# Designing a nanobody against a Noviherbaspirillum HTH protein

The target is an HTH cro/C1-type domain-containing protein from Noviherbaspirillum.

Target sequence, possibly a single domain of the protein: MTEVATFPNYDPNNLLNALIAHLGLSSDGALSRRLKIARDVLGAIRAGRIQVGGSMLLWIQEATGISVEELRRLMGDRRARYRLSVPVLIPRGAATN

Starting nanobody, numbered sequentially along the chain: EVQLQESGGGLVQAGGSLRLSCAASGSISSNSAMGWYRQAPGKQREVVAVIFNRGITLYVDSVKGRFTISRDNAKNTVYLQMNSLKPEDTAVYYCNVESFDGDYTQEWGKGTLVTVSS

Every structure here is computed, and the effect of each replacement is inferred from those predictions rather than measured.

1. The first candidate changes asparagine 96 to tyrosine and aspartate 101 to arginine in CDR3, the binder's third antigen-binding loop. It scores above the starting design and becomes the reference, on which later candidates are built and judged. Neither old residue holds a steady contact, whereas Tyr96 rests against target Ser55 and Arg101 lies along target Lys36, despite their shared positive charge. The binder shifts, letting its Phe100 reach target Ile37 and form a backbone hydrogen bond with target Ala38. This closer seating may explain the gain, though neither replacement can take sole credit.

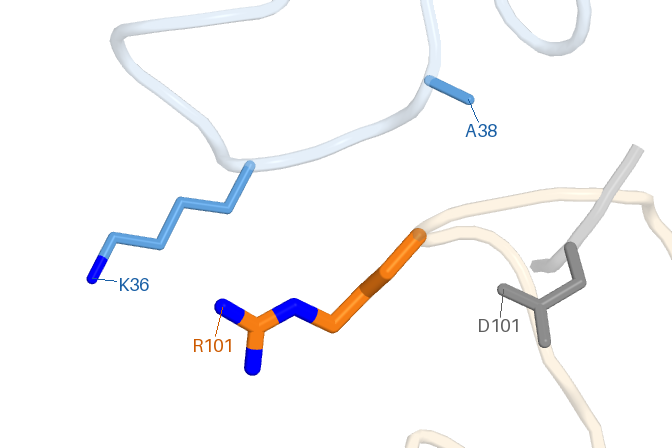
Aspartate 101 to arginine near target Lys36 and Ala38, with the old binder laid onto the new pose, the old side chain gray, the new one orange and target residues blue. Throughout, dashed lines are the polar contacts of just the one model drawn; the text goes by what most predictions agree on, which may be fewer bonds.

2. Valine 50 to alanine in CDR2, together with tyrosine 96 to serine, ranks lower than the reference and is dropped. Ala50 still touches target Ser55, but Ser96 loses tyrosine's contact there. The binder moves and gains contacts elsewhere, while its Phe100 lets go of target Ile37, Ala38 and Trp59, a plausible source of the decline.

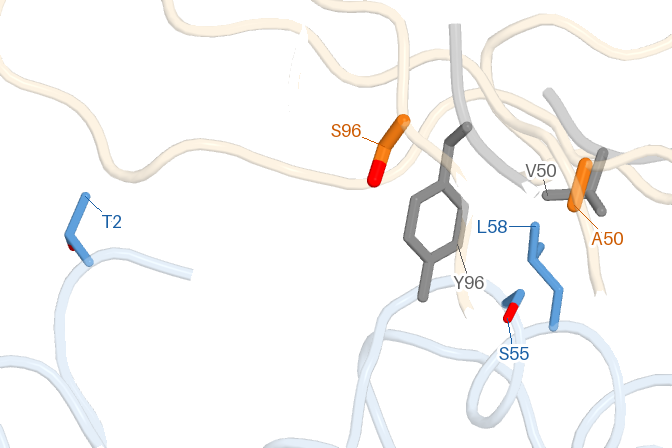
Valine 50 to alanine and tyrosine 96 to serine, with target Thr2, Ser55 and Leu58.

3. Changing phenylalanine 100 to tryptophan in CDR3 is expected to help, and this candidate becomes the reference. Trp100 keeps phenylalanine's contacts with target Ile37, Val41, Met56 and Trp59 and the backbone bond to target Ala38, and it also reaches target Ser55. The gain belongs to this one replacement, probably because the larger ring system covers the mostly nonpolar patch more fully.

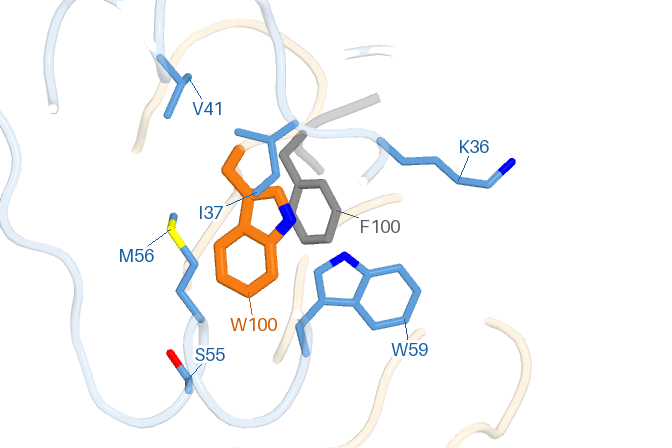
Phenylalanine 100 to tryptophan among target Ile37, Val41, Ser55, Met56 and Trp59.

4. This candidate combines methionine 34 to valine in CDR1 with arginine 54 to asparagine and leucine 58 to asparagine in CDR2. It ranks higher, so all three enter the reference. Position 34 stays out of contact, and Asn54 only grazes target Trp59. The binder's old Leu58 lies against target Leu58, Trp59 and Glu62; Asn58 keeps the leucine contact and offers the glutamate a hydrogen bond. As the pose adjusts, binder Val50 and Phe52 meet target Leu58, and binder Ile56 meets target Glu62. CDR2 seems to fit better overall, but the three contributions cannot be separated.

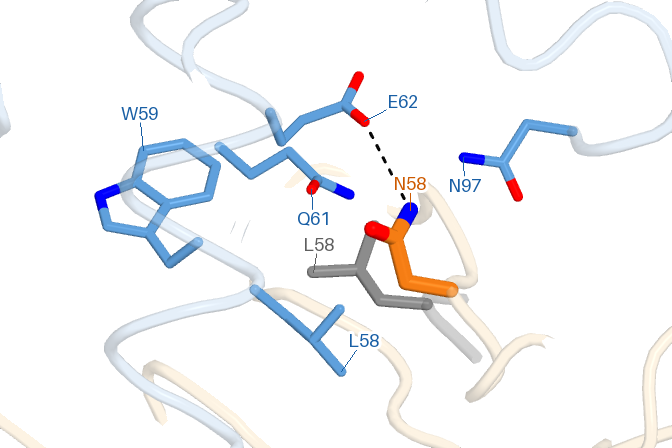
Binder leucine 58 to asparagine beside target Leu58, Trp59, Gln61 and Glu62.

5. Isoleucine 56 to threonine in CDR2 scores about level with the reference, which stays in place. The smaller side chain only brushes target Glu62, binder Asn58 loses its hydrogen bond to that residue, and binder Val50 parts from target Leu58. These contacts appear to be dispensable.

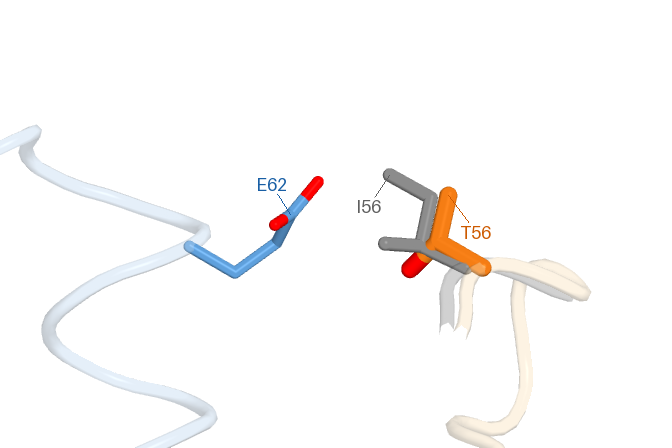
Isoleucine 56 to threonine near target Glu62, with the old binder laid onto the new pose.

6. With threonine 57 to isoleucine in CDR2 and tyrosine 104 to arginine in CDR3, the design scores far below the reference. Position 57 has no steady contact either way. Tyr104 spans target Val41 and Ile50, but Arg104 retains only Ile50, and the binder shifts. A flexible, charged side chain probably suits this nonpolar surface less well than a ring, although an indirect effect from position 57 is possible.

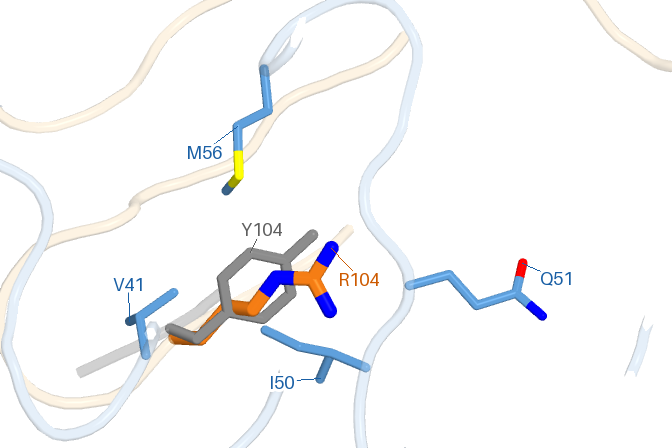
Tyrosine 104 to arginine, with target Val41, Ile50, Gln51 and Met56.

7. Returning asparagine 58 to leucine and arginine 101 to aspartate makes the design much less likely to bind, by the model. The binder adopts a different pose. Its Leu58 touches target Leu58, Trp59 and Glu62 without the hydrogen bond, and its Asp101 loses arginine's contact with target Lys36. Aspartate might look like the natural partner for a lysine, yet no salt bridge forms.

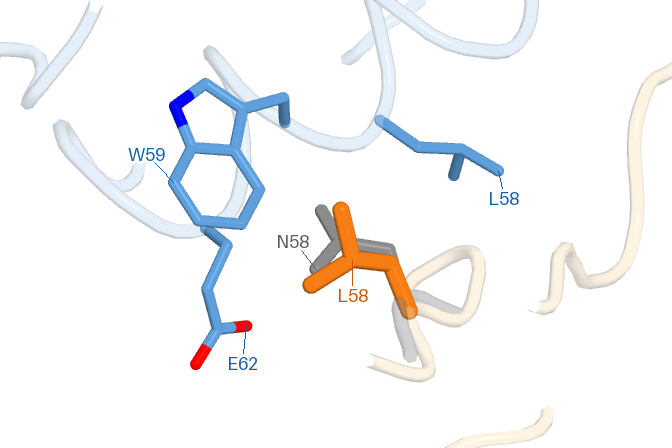
Binder asparagine 58 to leucine near target Leu58, Trp59 and Glu62, with the old binder laid onto the new pose.

8. Next come asparagine 54 to serine and asparagine 58 to aspartate in CDR2, with glutamate 98 to tryptophan in CDR3. The candidate ranks far lower, and the model cannot place it reliably, so only the old contacts offer clues. Asp58 would put a negative charge beside target Glu62, while Trp98 would put a bulky ring where glutamate hydrogen-bonds to target Ser55. Either could be costly.

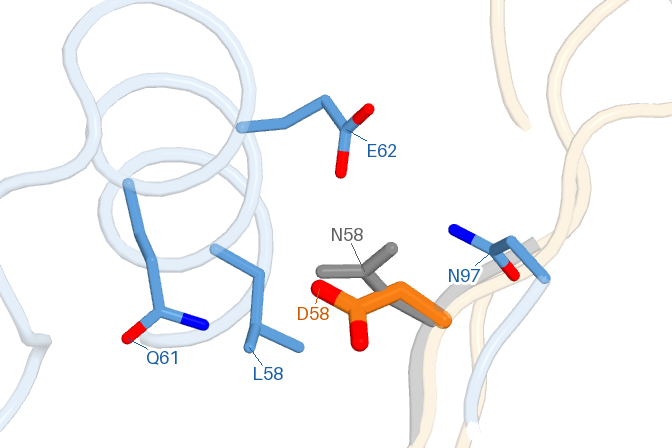
Binder asparagine 58 to aspartate near target Leu58, Gln61 and Glu62, with the candidate laid onto the reference pose.

9. On its own, tyrosine 104 to tryptophan is expected to hurt, so tyrosine stays. Both rings lie against target Val41 and Ile50. Elsewhere, binder Asn54 settles against target Trp59, binder Asn58 loses its bond to target Glu62, and the charge of binder Arg101 moves away from target Lys36. These changes do not clearly explain the result, but extra ring area brings no benefit here.

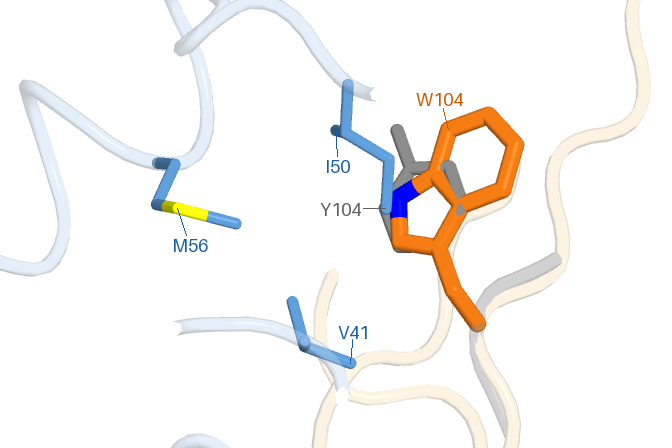
Tyrosine 104 to tryptophan beside target Val41, Ile50 and Met56.

10. A candidate carrying asparagine 58 to lysine, arginine 101 to proline and tyrosine 104 to arginine scores far below the reference. In a different pose, Lys58 forms a salt bridge with target Glu62, and Pro101 meets target Val41 instead of Lys36. Arg104 trades tyrosine's seat on target Val41 and Ile50 for scattered, glancing contacts. The new charge pair apparently cannot make up for the disturbance to CDR3.

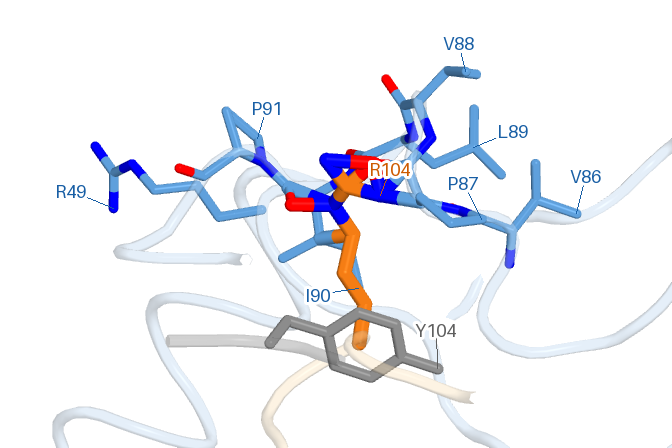
Tyrosine 104 to arginine near target Arg49 and Val86 through Pro91, with the old binder laid onto the new pose.

11. Phenylalanine 52 to glutamine in CDR2, paired with arginine 101 to tyrosine, is expected to hurt greatly. The binder shifts, and Gln52 keeps phenylalanine's contact with target Trp59 but not with target Leu58. Tyr101 still lies against target Lys36, now without a like charge. Losing nonpolar cover at position 52 may be responsible, though the loss of arginine could also matter.

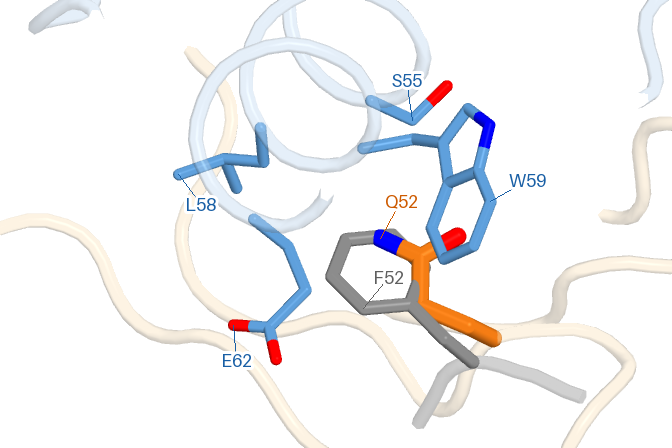
Phenylalanine 52 to glutamine, with target Ser55, Leu58, Trp59 and Glu62.

12. Changing asparagine 58 to tyrosine and, in CDR3, threonine 105 to serine leaves the ranking essentially unchanged, and neither is kept. Tyr58 stays against target Leu58 but gives up the hydrogen bond to target Glu62, again suggesting that this bond is optional. Position 105 has no lasting contact before or after.

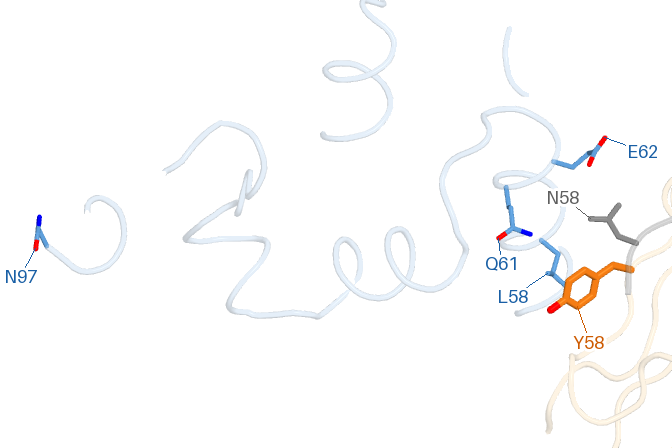
Binder asparagine 58 to tyrosine beside target Leu58, Gln61 and Glu62.

13. Glycine 102 to tyrosine in CDR3 ranks alongside the reference and is not adopted. Glycine skims target Ala38 and Val41, and tyrosine only skims Ala38, so the added ring finds little to hold. The shifted pose brings binder Phe52 to target Glu62 and gives binder Arg101 a backbone bond to target Ala38, with no evident net benefit.

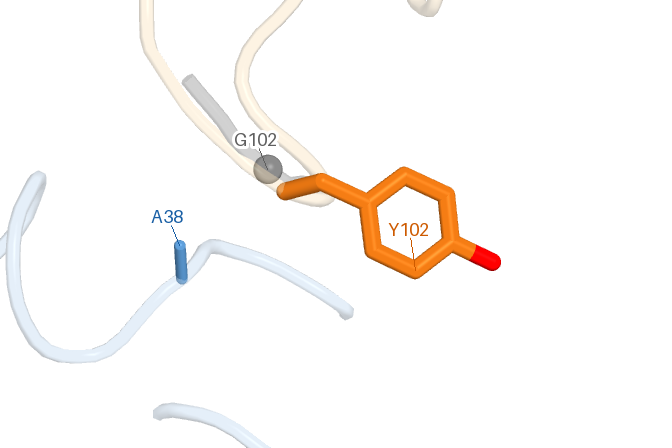
Glycine 102 to tyrosine near target Ala38, with the old binder laid onto the new pose.

14. After isoleucine 56 to lysine and tryptophan 100 to valine, the design is far less likely to bind, by the model, and its position on the target is uncertain. Lys56 could in principle pair with target Glu62, but valine is probably too small to replace tryptophan across target Ile37, Met56 and Trp59. That loss is the likelier cause, though it is not tested alone.

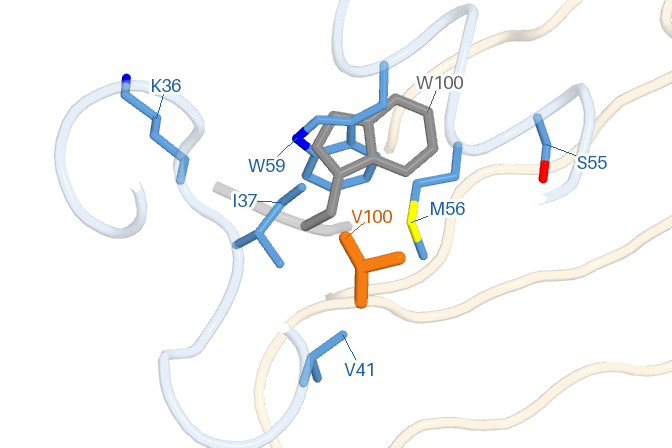
Tryptophan 100 to valine among target Ile37, Val41, Met56 and Trp59.

15. Asparagine 31 to serine in CDR1, asparagine 58 to tyrosine and tyrosine 96 to asparagine together score about the same as the reference, which stands. Position 31 makes no steady contact, and Tyr58 again keeps target Leu58 while losing the bond to target Glu62. In this reference Tyr96 only brushes target Ser55, as does Asn96. The binder shifts and its framework Tyr37 loses contacts with target Gly54 and Ser55, at no apparent cost.

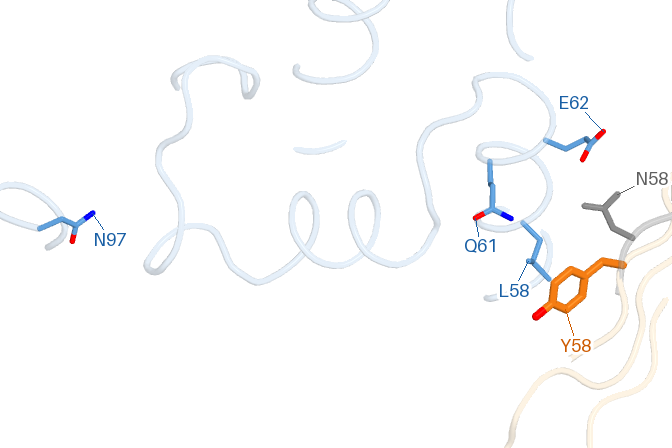
Binder asparagine 58 to tyrosine, with target Leu58, Gln61, Glu62 and Asn97.

16. The pairing of threonine 57 to serine with tyrosine 104 to asparagine ranks far lower. Position 57 remains out of contact, while Asn104 reaches target Ile50 but no longer Val41. The binder moves, and its Arg101 leaves target Lys36. As in candidate 6, removing the ring from this nonpolar surface is the most plausible cause.

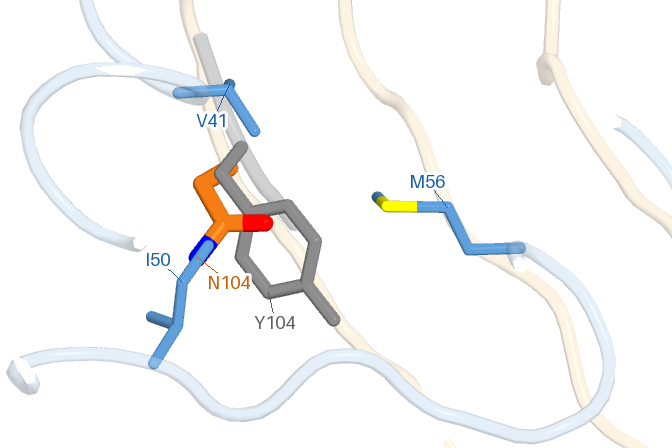
Tyrosine 104 to asparagine near target Val41, Ile50 and Met56.

17. Tyrosine 96 to asparagine, this time alone, is expected to make little difference, and the reference keeps tyrosine. Both residues only graze target Ser55. The pose shifts, and hydrogen bonds from binder Tyr37 to target Gly54 and from binder Glu98 to target Ser55 disappear. Although Tyr96 arrived in a favorable pair, it seems to add little in this background.

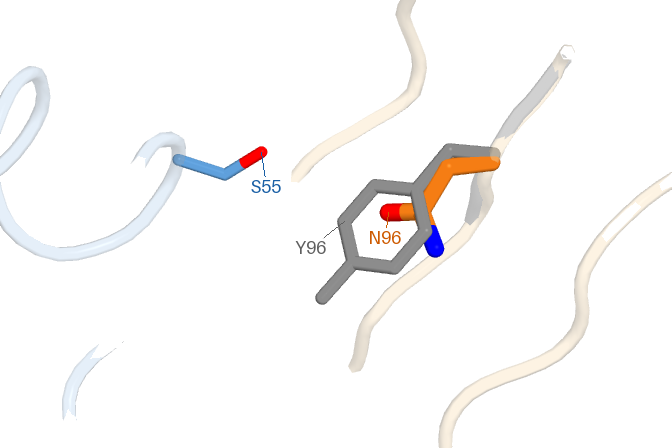
Tyrosine 96 to asparagine beside target Ser55, with the old binder laid onto the new pose.

18. Combining tryptophan 100 to isoleucine with tyrosine 104 to phenylalanine gives a candidate that scores far below the reference. No reliable placement emerges. Isoleucine removes the broad ring that covers target Ile37, Met56 and Trp59, while phenylalanine removes only a hydroxyl from the ring on target Val41 and Ile50. Position 100 is the stronger suspect, but the hydroxyl may count too.

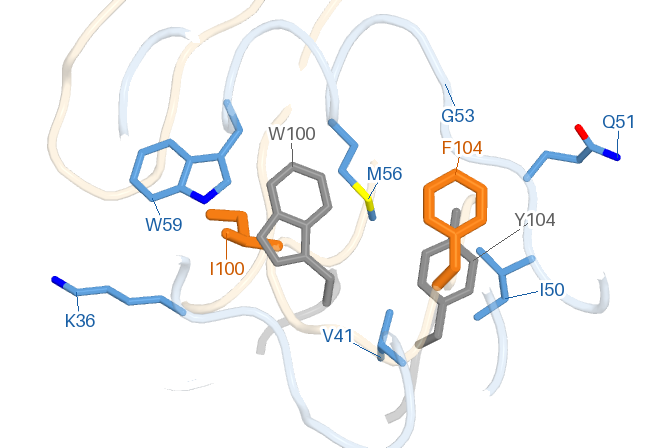
Tryptophan 100 to isoleucine and tyrosine 104 to phenylalanine near target Val41, Ile50, Met56 and Trp59, with the candidate laid onto the reference pose.

19. Isoleucine 56 to leucine scores on a par with the reference and is not carried forward. The two similar side chains both rest against target Glu62. Binder Asn58 loses its hydrogen bond to that glutamate, once more without a clear penalty.

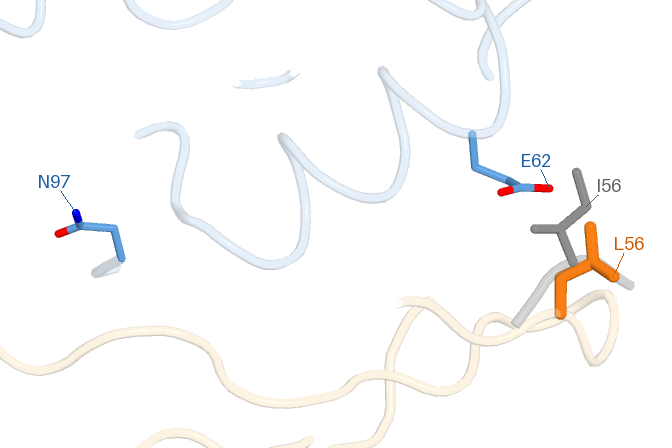
Isoleucine 56 to leucine, with target Glu62 and Asn97.

The best design overall is candidate 4, which ranks far higher than the start. It carries Val34, Asn54, Asn58, Tyr96, Trp100 and Arg101, and its interface is predicted with confidence.

Final sequence: EVQLQESGGGLVQAGGSLRLSCAASGSISSNSAVGWYRQAPGKQREVVAVIFNNGITNYVDSVKGRFTISRDNAKNTVYLQMNSLKPEDTAVYYCYVESWRGDYTQEWGKGTLVTVSS

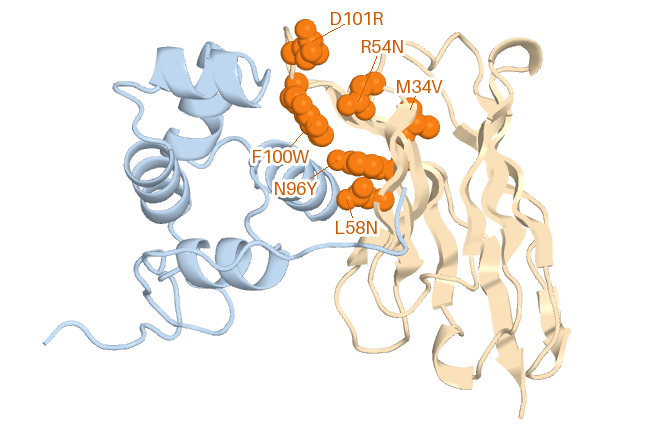
The whole final complex, with the target pale blue, the binder pale orange and side chains that differ from the start as orange spheres.

The predictions favor a binder that covers this target's nonpolar surface with aromatic side chains from CDR3. Position 100 does best with tryptophan, which lies over target Ile37, Met56 and Trp59 while its backbone bonds to target Ala38. Position 104 does best with tyrosine, across target Val41 and Ile50, where even tryptophan ranks lower. Arginine at 101 is worth keeping despite its closeness to target Lys36: every candidate that removes it ranks far lower, although each also carries other replacements.

In CDR2, the favored design sets nonpolar Val50 and Phe52 against target Leu58, with Phe52 also reaching target Trp59. Binder Val47 adds framework contact with target Gly54 and Leu58, and binder Tyr37 and Glu98 supply hydrogen bonds around target Ser55. Other binder positions allow some choice: 56 accepts isoleucine, leucine or threonine, and 58 and 96 each accept asparagine or tyrosine.

The predictions argue against small aliphatic residues at binder position 100 and nonaromatic polar ones at 104. More tentatively, they disfavor losing the ring at 52, adding bulk at 98, or facing target Glu62 with an acid. A hydrogen bond or salt bridge to that glutamate appears to matter much less than keeping the aromatic side chains seated.